# Fitting a minibinder to a Shewanella acetyltransferase

A tryptophan, the first of an adjacent pair, stood out on the helical face of the target, a GCN5-related N-acetyltransferase from Shewanella. The site combined these rings with a leucine patch and several acidic side chains, and an 81-residue minibinder lay across it using its first and third helices.

Target sequence: MNEFEDLCHFRTPRLTVSSWWEHVNCGVSEVKLAQTVLETLTPGVTATLPEGWQDINHIEDALLWMNDRASESCFLVVQESSDDQVIGFVFLHELAQELEAIAQGADNASIKSELHLGYLLAENYWGKGYASELIAGLVEWAKASGEVKSFVGGVDIDNTASIMVMEKNGFTFHQSEGRNNTLFMQLELDKPSLSRSKFN

Starting binder: MTVREEMLARKELFRIMVRVFAELLKERGGELKGITLEERVELFLRELREFMAESGEEEIFDPEAVEEAARAYLEDWFRRQ

Backbone model:
């Protein structure tokens, strides 16, 4: 499940993205990372996140939250490259049942190629282009790896900012019916139809 | 053991320690503040050993390596207080 955790390292003009393990093993203590989780998961950030992510009130809650994310997904840490400040997180899931739910013909037999994407940034970093830069960098890494055929992400229909971030990076709507207020957006990396990606 | 295999083992032990310690803090954090480092180590090792036994993985890790890692973890945690 977490094969990508040891492989996903990339930089953008302002961001460095790497695994949670690299941070705790290379000098960023788990306490310091957990404190960042407390500071990042503010009510404004968690309003659109899964139920159960809103009760991170103490350091032990943050430690457990981090442990859960690390065991269920490829858990990545986003840093501002200039000062190494942790500003957000990325979650990548390679789930067979998610691939079957997105099913399209015979190509769904290649399940190791599709990733469910989630991300969040601390409120102080909103409105500065960081989210779009992050997603663009992740897409470039995935293309270069050769092991990812598509991304899928769920976005609240009222979350206009996230929808715009995803669209700017080439994501299109995949399936919206049958789910309350959640739009699923998809980016297929194997398609040659990216000639119009010159838009911001 | 290869360098890669050793690093993966350290990563897994660290995840187990974080989970066990966070549960211990949540349930008995006040008690931990009122006892010595050696008492903290003994309590943490007991909880770790019980977790590993219940998950059927008690023989995966060298007991002396677990004790050294647990002690280092606690020393780092409480030094920052």
């Amino acid at each position: 499940m977490n094969e990508f955790e040891d492989l996903c390292h990339f930089r953008t003009p302002r961001l460095t993205v790497s695994s949670w393990w690299e941070h705790v093993n290379c000098g960023v203590s788990e306490v310091k990372l957990a404190q960042t989780v407390l500071e990042t998961l503010t009510p404004g950030v968690t309003a659109t996140l899964p139920e159960g992510w809103q009760d991170i009130n103490h350091i032990e809650d943050a430690l457990l939250w981090m442990n859960d994310r690390a065991s269920e997904s490829c858990f990545l840490v986003v840093q501002e490259s200039s000062d190494d400040q942790v500003i957000g997180f990325v979650f990548l899931h390679e789930l067979a049942q998610e691939l079957e739910a997105i099913a399209q013909g015979a190509d769904n037999a290649s399940i190791k190629s599709e990733l469910h994407l989630g991300y969040l940034l601390a409120e102080n970093y909103w409105g500065k282009g960081y989210a779009s830069e992050l997603i663009a960098g992740l897409v470039e890494w995935a293309k270069a790896s050769g092991e990812v055929k598509s991304f899928v992400g769920g976005v609240d229909i009222d979350n206009t900012a996230s929808i715009m971030v995803m669209e700017k990076n080439g994501f299109t709507f995949h399936q919206s019916e049958g789910r309350n207020n959640t739009l699923f957006m998809q980016l297929e990396l194997d398609k040659p139809s990216l000639s119009r990606s010159k838009f911001n | 053991m290869t360098v890669r295999e050793e690093m993966l083992a350290r990563k897994e032990l660290f995840r187990i320690m974080v989970r066990v310690f966070a549960e211990l803090l949540k349930e008995r954090g006040g008690e931990l503040k009122g006892i010595t480092l050696e008492e903290r180590v003994e309590l943490f090792l007991r909880e770790l050993r019980e977790f590993m036994a219940e998950s059927g993985e008690e023989e995966i890790f060298d007991p002396e390596a677990v004790e050294e890692a647990a002690r280092a973890y606690l020393e780092d945690w409480f030094r920052r207080q």

All structures and effects on binding described here came from computation, not experiment. Each round made substitutions in the template, meaning the best design up to that point.

## Helix 1 at the leucine patch and its acidic rim

In round 1, A22I/E23V compromised predicted affinity. Binder Ala22 had rested on target Leu63 and Leu64, and binder Glu23 on Leu64, but the variant could not be placed reliably. Two β-branched residues may have suited this helix poorly, though their effects could not be separated.

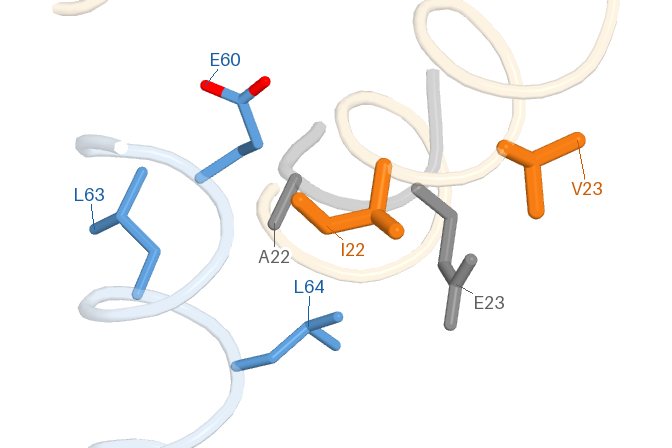
A22I/E23V near target Glu60, Leu63 and Leu64, with old side chains gray, new ones orange and target residues blue. Here and below, any dashes link polar atoms that lie close in one sampled model; only those that persist from model to model count as bonds in the text.

I'd call K26E, in round 2, a predicted loser for binding. Binder Lys26 had leaned on target Glu60 and formed a salt bridge with Asp61. The glutamate variant had no convincing pose, plausibly because it brought a negative charge up to two carboxylates.

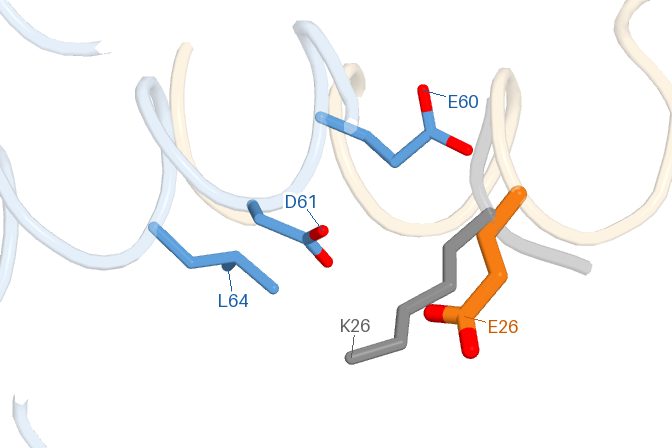
K26E beside target Glu60, Asp61 and Leu64.

The round 3 binder, with R19Q/A22N, was a far weaker predicted hit than the template. Binder Arg19 had hydrogen-bonded to target Asn67 and paired with Asp68. No dependable complex emerged, and either the lost charge or a polar amide against the target's leucines could have been responsible.

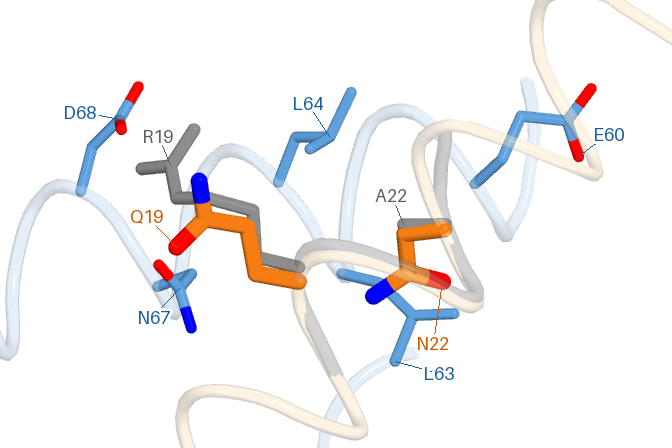
R19Q/A22N laid onto the earlier pose, with target Glu60, Leu63, Leu64, Asn67 and Asp68.

Round 4 put A22W on the binder, and computed affinity decreased sharply. The binding geometry became uncertain. I suspect that where a methyl group had fitted against target Leu63 and Leu64, there was no room for an indole.

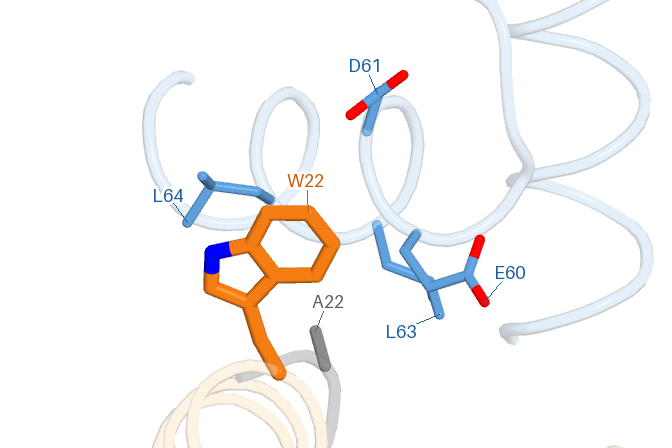
A22W with target Glu60, Asp61, Leu63 and Leu64.

The K26R variant of round 5, set against the template, was a stronger predicted binder. Arg26 kept the salt bridge to target Asp61 but gave up the packing on Glu60, while binder Val18 gained contact with target Asn67. The broad guanidinium may have engaged the carboxylate more favorably. K26R was carried forward.

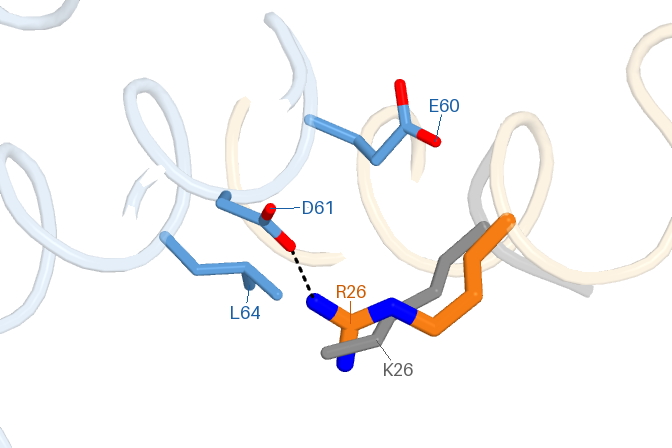
K26R beside target Glu60, Asp61 and Leu64.

In round 6, R26Y/W77L severely compromised expected affinity. Binder Arg26 had supplied the bridge to target Asp61, and Trp77, on binder helix 3, had covered target Val31, Ile59 and Leu63. Removing a charge and shrinking a hydrophobic anchor could each have hurt, and there was no trustworthy pose to inspect.

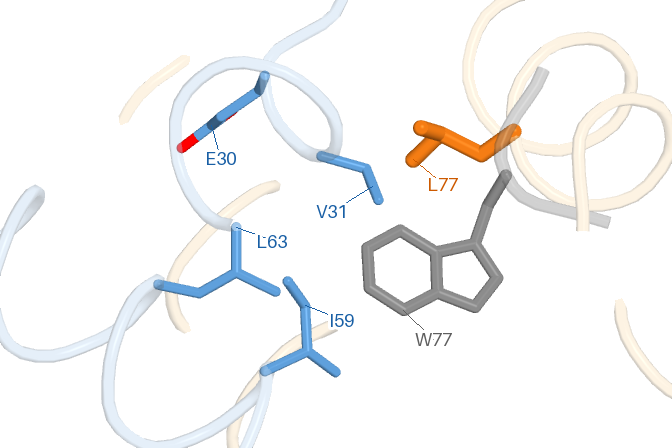
W77L with target Glu30, Val31, Ile59 and Leu63.

## The middle of helix 1

I'd call R15K, in round 7, a predicted winner. Binder Arg15 had lain against target Trp20 and Ser71; lysine kept Trp20, touched Ala70 and made a backbone hydrogen bond with Asn67. Binder Arg19 also settled against that asparagine, suggesting that the slimmer cation let this stretch seat better. Lys15 joined the template.

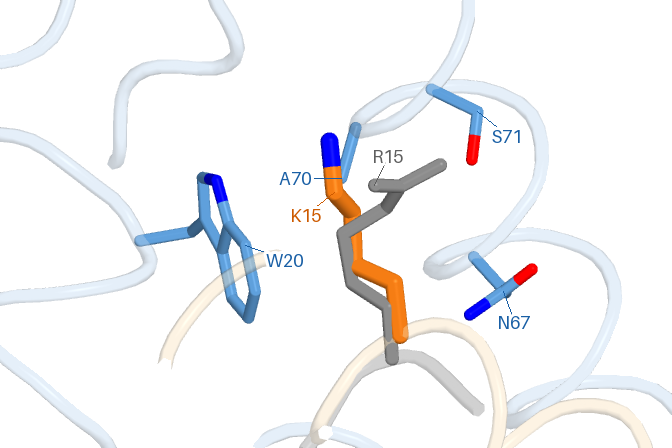
R15K among target Trp20, Asn67, Ala70 and Ser71.

With K15L/R19A, the round 8 binder was a weaker modelled hit. Leu15 retained the contact with target Trp20 and the backbone bond, but Ala19 only grazed the target, losing arginine's bonds to Asn67 and Asp68. Binder Val18 and Trp77 also shed some packing. The lost polar contacts were a likely cost, although neither substitution was tested alone.

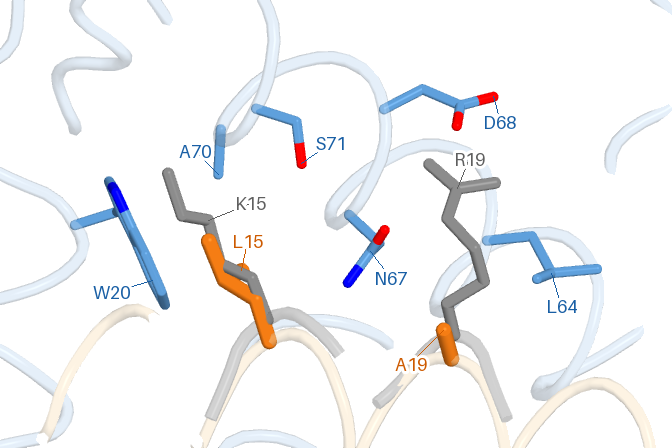
K15L/R19A with target Trp20, Leu64, Asn67, Asp68, Ala70 and Ser71.

Round 9 introduced V18I, and predicted affinity roughly matched the template's. Isoleucine touched target Leu63 and Asn67 just as valine had, so the extra carbon apparently added little. The template kept valine.

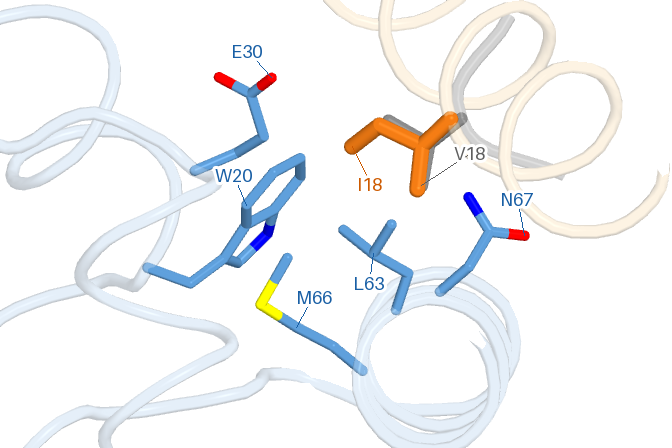
V18I among target Trp20, Glu30, Leu63, Met66 and Asn67.

The A22L variant of round 10 was a weaker predicted binder than the template. Leucine met the same target residues as alanine: Glu60, Leu63 and Leu64. Elsewhere, binder Asp76 gained a hydrogen bond to target Ser29, but binder Arg26 lost its salt bridge, and Val18 and Trp77 let go of target Leu63 and Ile59, respectively. I read this as a larger side chain propping the interface open.

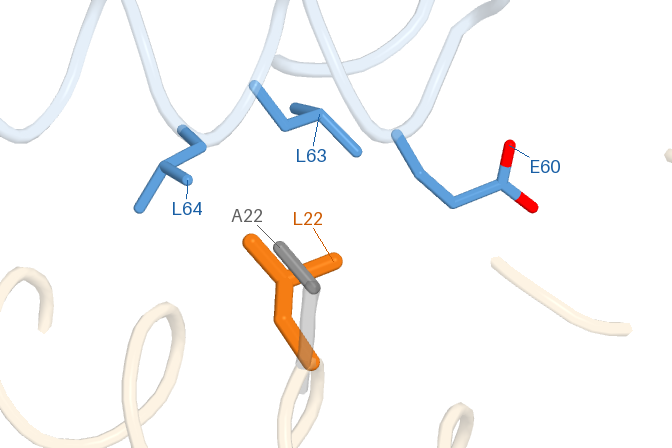
A22L against target Glu60, Leu63 and Leu64.

## Around the tryptophan pair

In round 11, M7E badly compromised computed affinity. Binder Met7 had made no persistent target contact and the variant had no reliable pose, so contacts did not explain the result. Repulsion from nearby target Asp6 was one possibility.

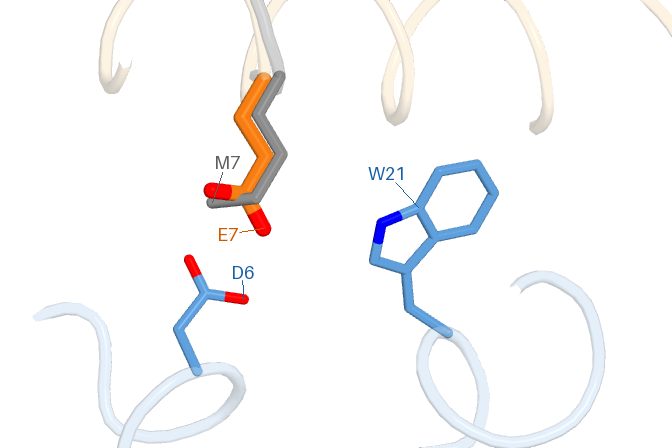
M7E laid onto the earlier pose, near target Asp6 and Trp21.

I'd call V18R/I35M, in round 12, a predicted winner by a wide margin. Where valine had touched target Leu63 and Asn67, Arg18 stretched along Trp20, Glu30, Met66 and Asn67 and formed a salt bridge with Glu30. Binder Arg10 and Arg26 gained packing on target Trp21 and Glu60, respectively, although binder Arg19 lost its hold on target Asn67.

Position 35, in a binder loop, made no stable target contact before or after. Arginine, with a long stem for packing and a charged tip, therefore seemed the likelier contributor, but no variant isolated it. Both substitutions entered the template.

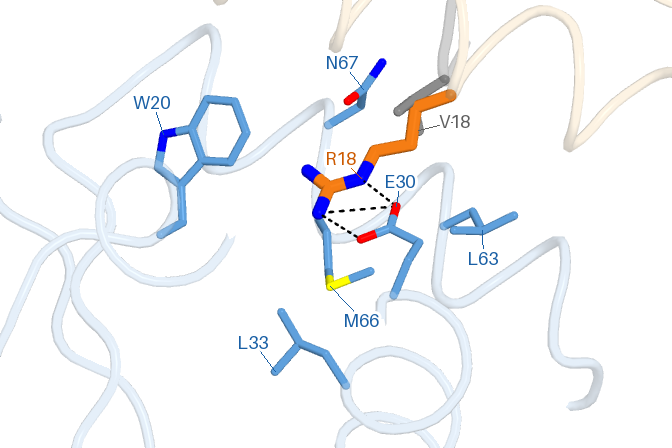
V18R among target Trp20, Glu30, Leu33, Leu63, Met66 and Asn67.

The round 13 binder, with M7I/K11F, was a far weaker predicted hit. Binder Met7 had only brushed target Trp21, whereas binder Lys11 had bridged target Glu5 and Asp6 while lying against both tryptophans. The variant's placement was unresolved. Phenylalanine could not have replaced those salt bridges, though position 7 may also have mattered.

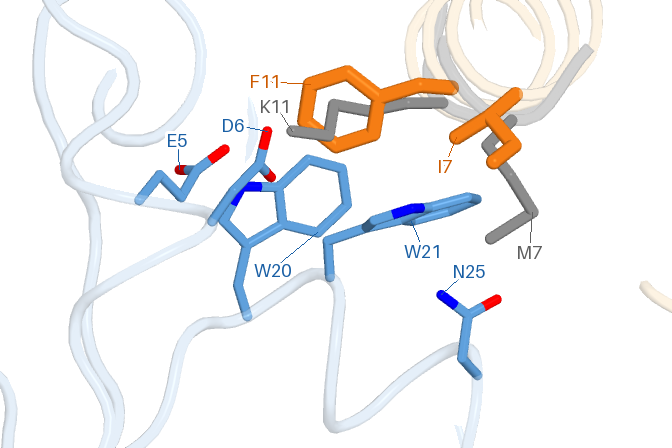
M7I/K11F laid onto the earlier pose, with target Glu5, Asp6, Trp20, Trp21 and Asn25.

## Helix 3 and the contact face of helix 1

Round 14 put D76A on the binder, and modelled affinity decreased steeply. Asp76 had touched target Ser29 and hydrogen-bonded to the backbone of Glu30. With alanine the pose shifted, bringing this position against target Gly27 and Val28, and binder Lys11 lost both salt bridges. New contacts from binder Phe14 and Arg18 evidently did not compensate. The aspartate seemed to have kept the binder in register.

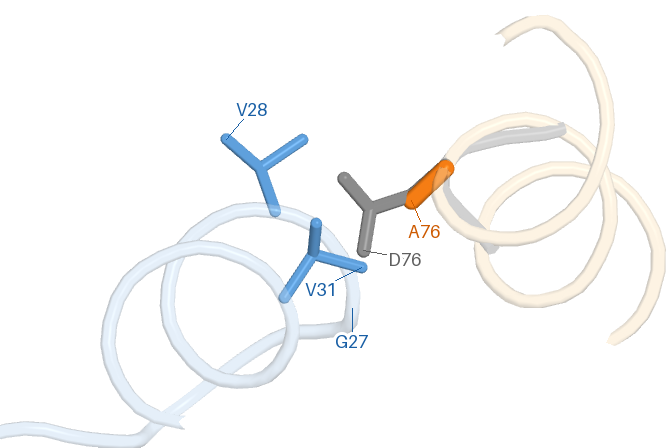
D76A with the old binder laid onto the new pose, near target Gly27, Val28 and Val31.

The R10K/R18P variant of round 15 was a much weaker predicted binder than the template. Binder Arg10 had rested on target Trp21 and hydrogen-bonded to Asn25, and binder Arg18 had bridged to target Glu30. No credible pose remained. Proline would have removed that bridge and probably distorted helix 1, while lysine's share of the loss was unknown.

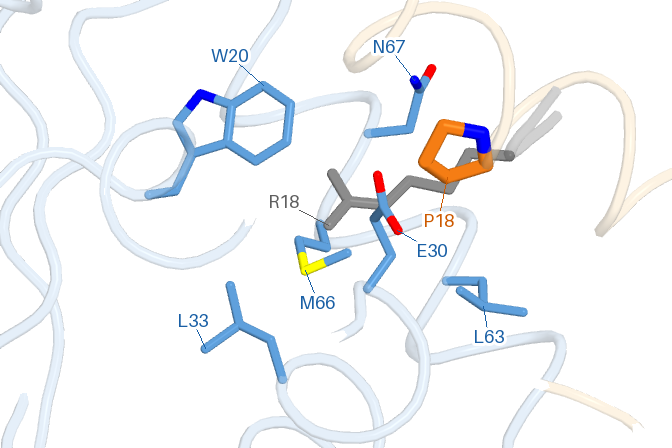
R18P among target Trp20, Glu30, Leu33, Leu63, Met66 and Asn67.

In round 16, A22K greatly compromised predicted affinity. Alanine had nestled against target Glu60, Leu63 and Leu64, and the lysine variant could not be positioned with any certainty. Despite the acids nearby, limited space seemed to outweigh charge.

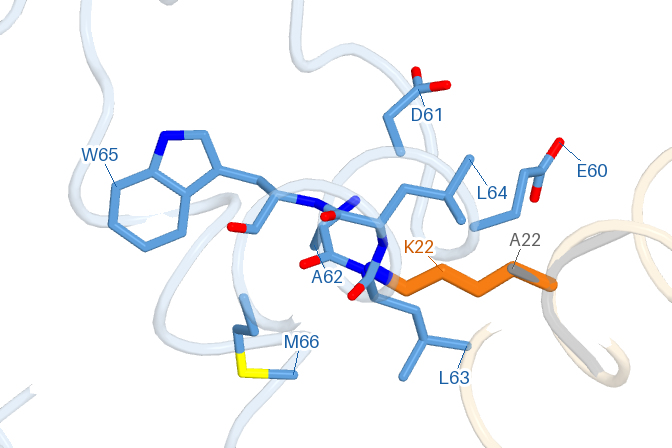
A22K laid onto the earlier pose, with target Glu60 through Met66.

## What this target wants

The best design was the round 12 variant, which carried R15K/V18R/K26R/I35M and was predicted to bind far better than the start.

Final binder: MTVREEMLARKELFKIMRRVFAELLRERGGELKGMTLEERVELFLRELREFMAESGEEEIFDPEAVEEAARAYLEDWFRRQ

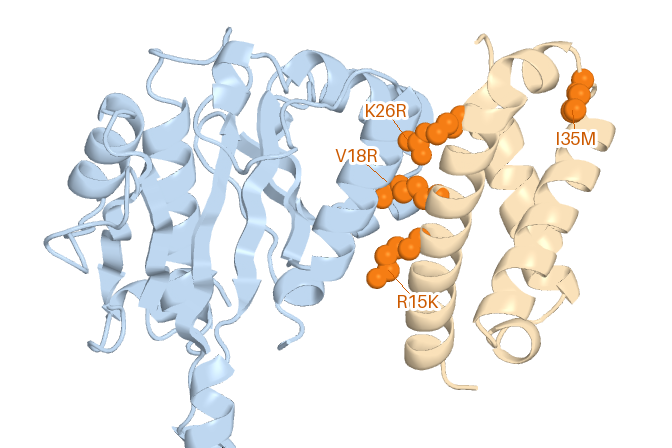
The whole final complex, with the target pale blue, the binder pale orange and side chains that differ from the start as orange spheres.

The predictions favored long, positively charged side chains along binder helix 1: Lys11 for target Glu5 and Asp6, Arg18 for target Glu30, and Arg26 for target Asp61. The choice of cation mattered, with arginine preferred at 26 and lysine at 15, beside target Trp20. Binder Phe14 covered the tryptophan pair and Arg10 reached target Asn25, though neither was varied alone. Against the leucine patch, binder position 22 did best as a small alanine.

On binder helix 3, the favored design kept Asp76 for its hydrogen bond to the target backbone, and bulky Trp77 over target Val31, Ala34, Ile59 and Leu63. Binder Tyr73, which was never varied, hydrogen-bonded to target Glu30.

The predictions argued against larger residues at binder position 22, glutamate at 7 or 26, and trimming Asp76 to alanine. Less directly, the paired substitutions warned against putting proline in helix 1, shrinking Trp77, or removing the positive charges that faced the target's acids.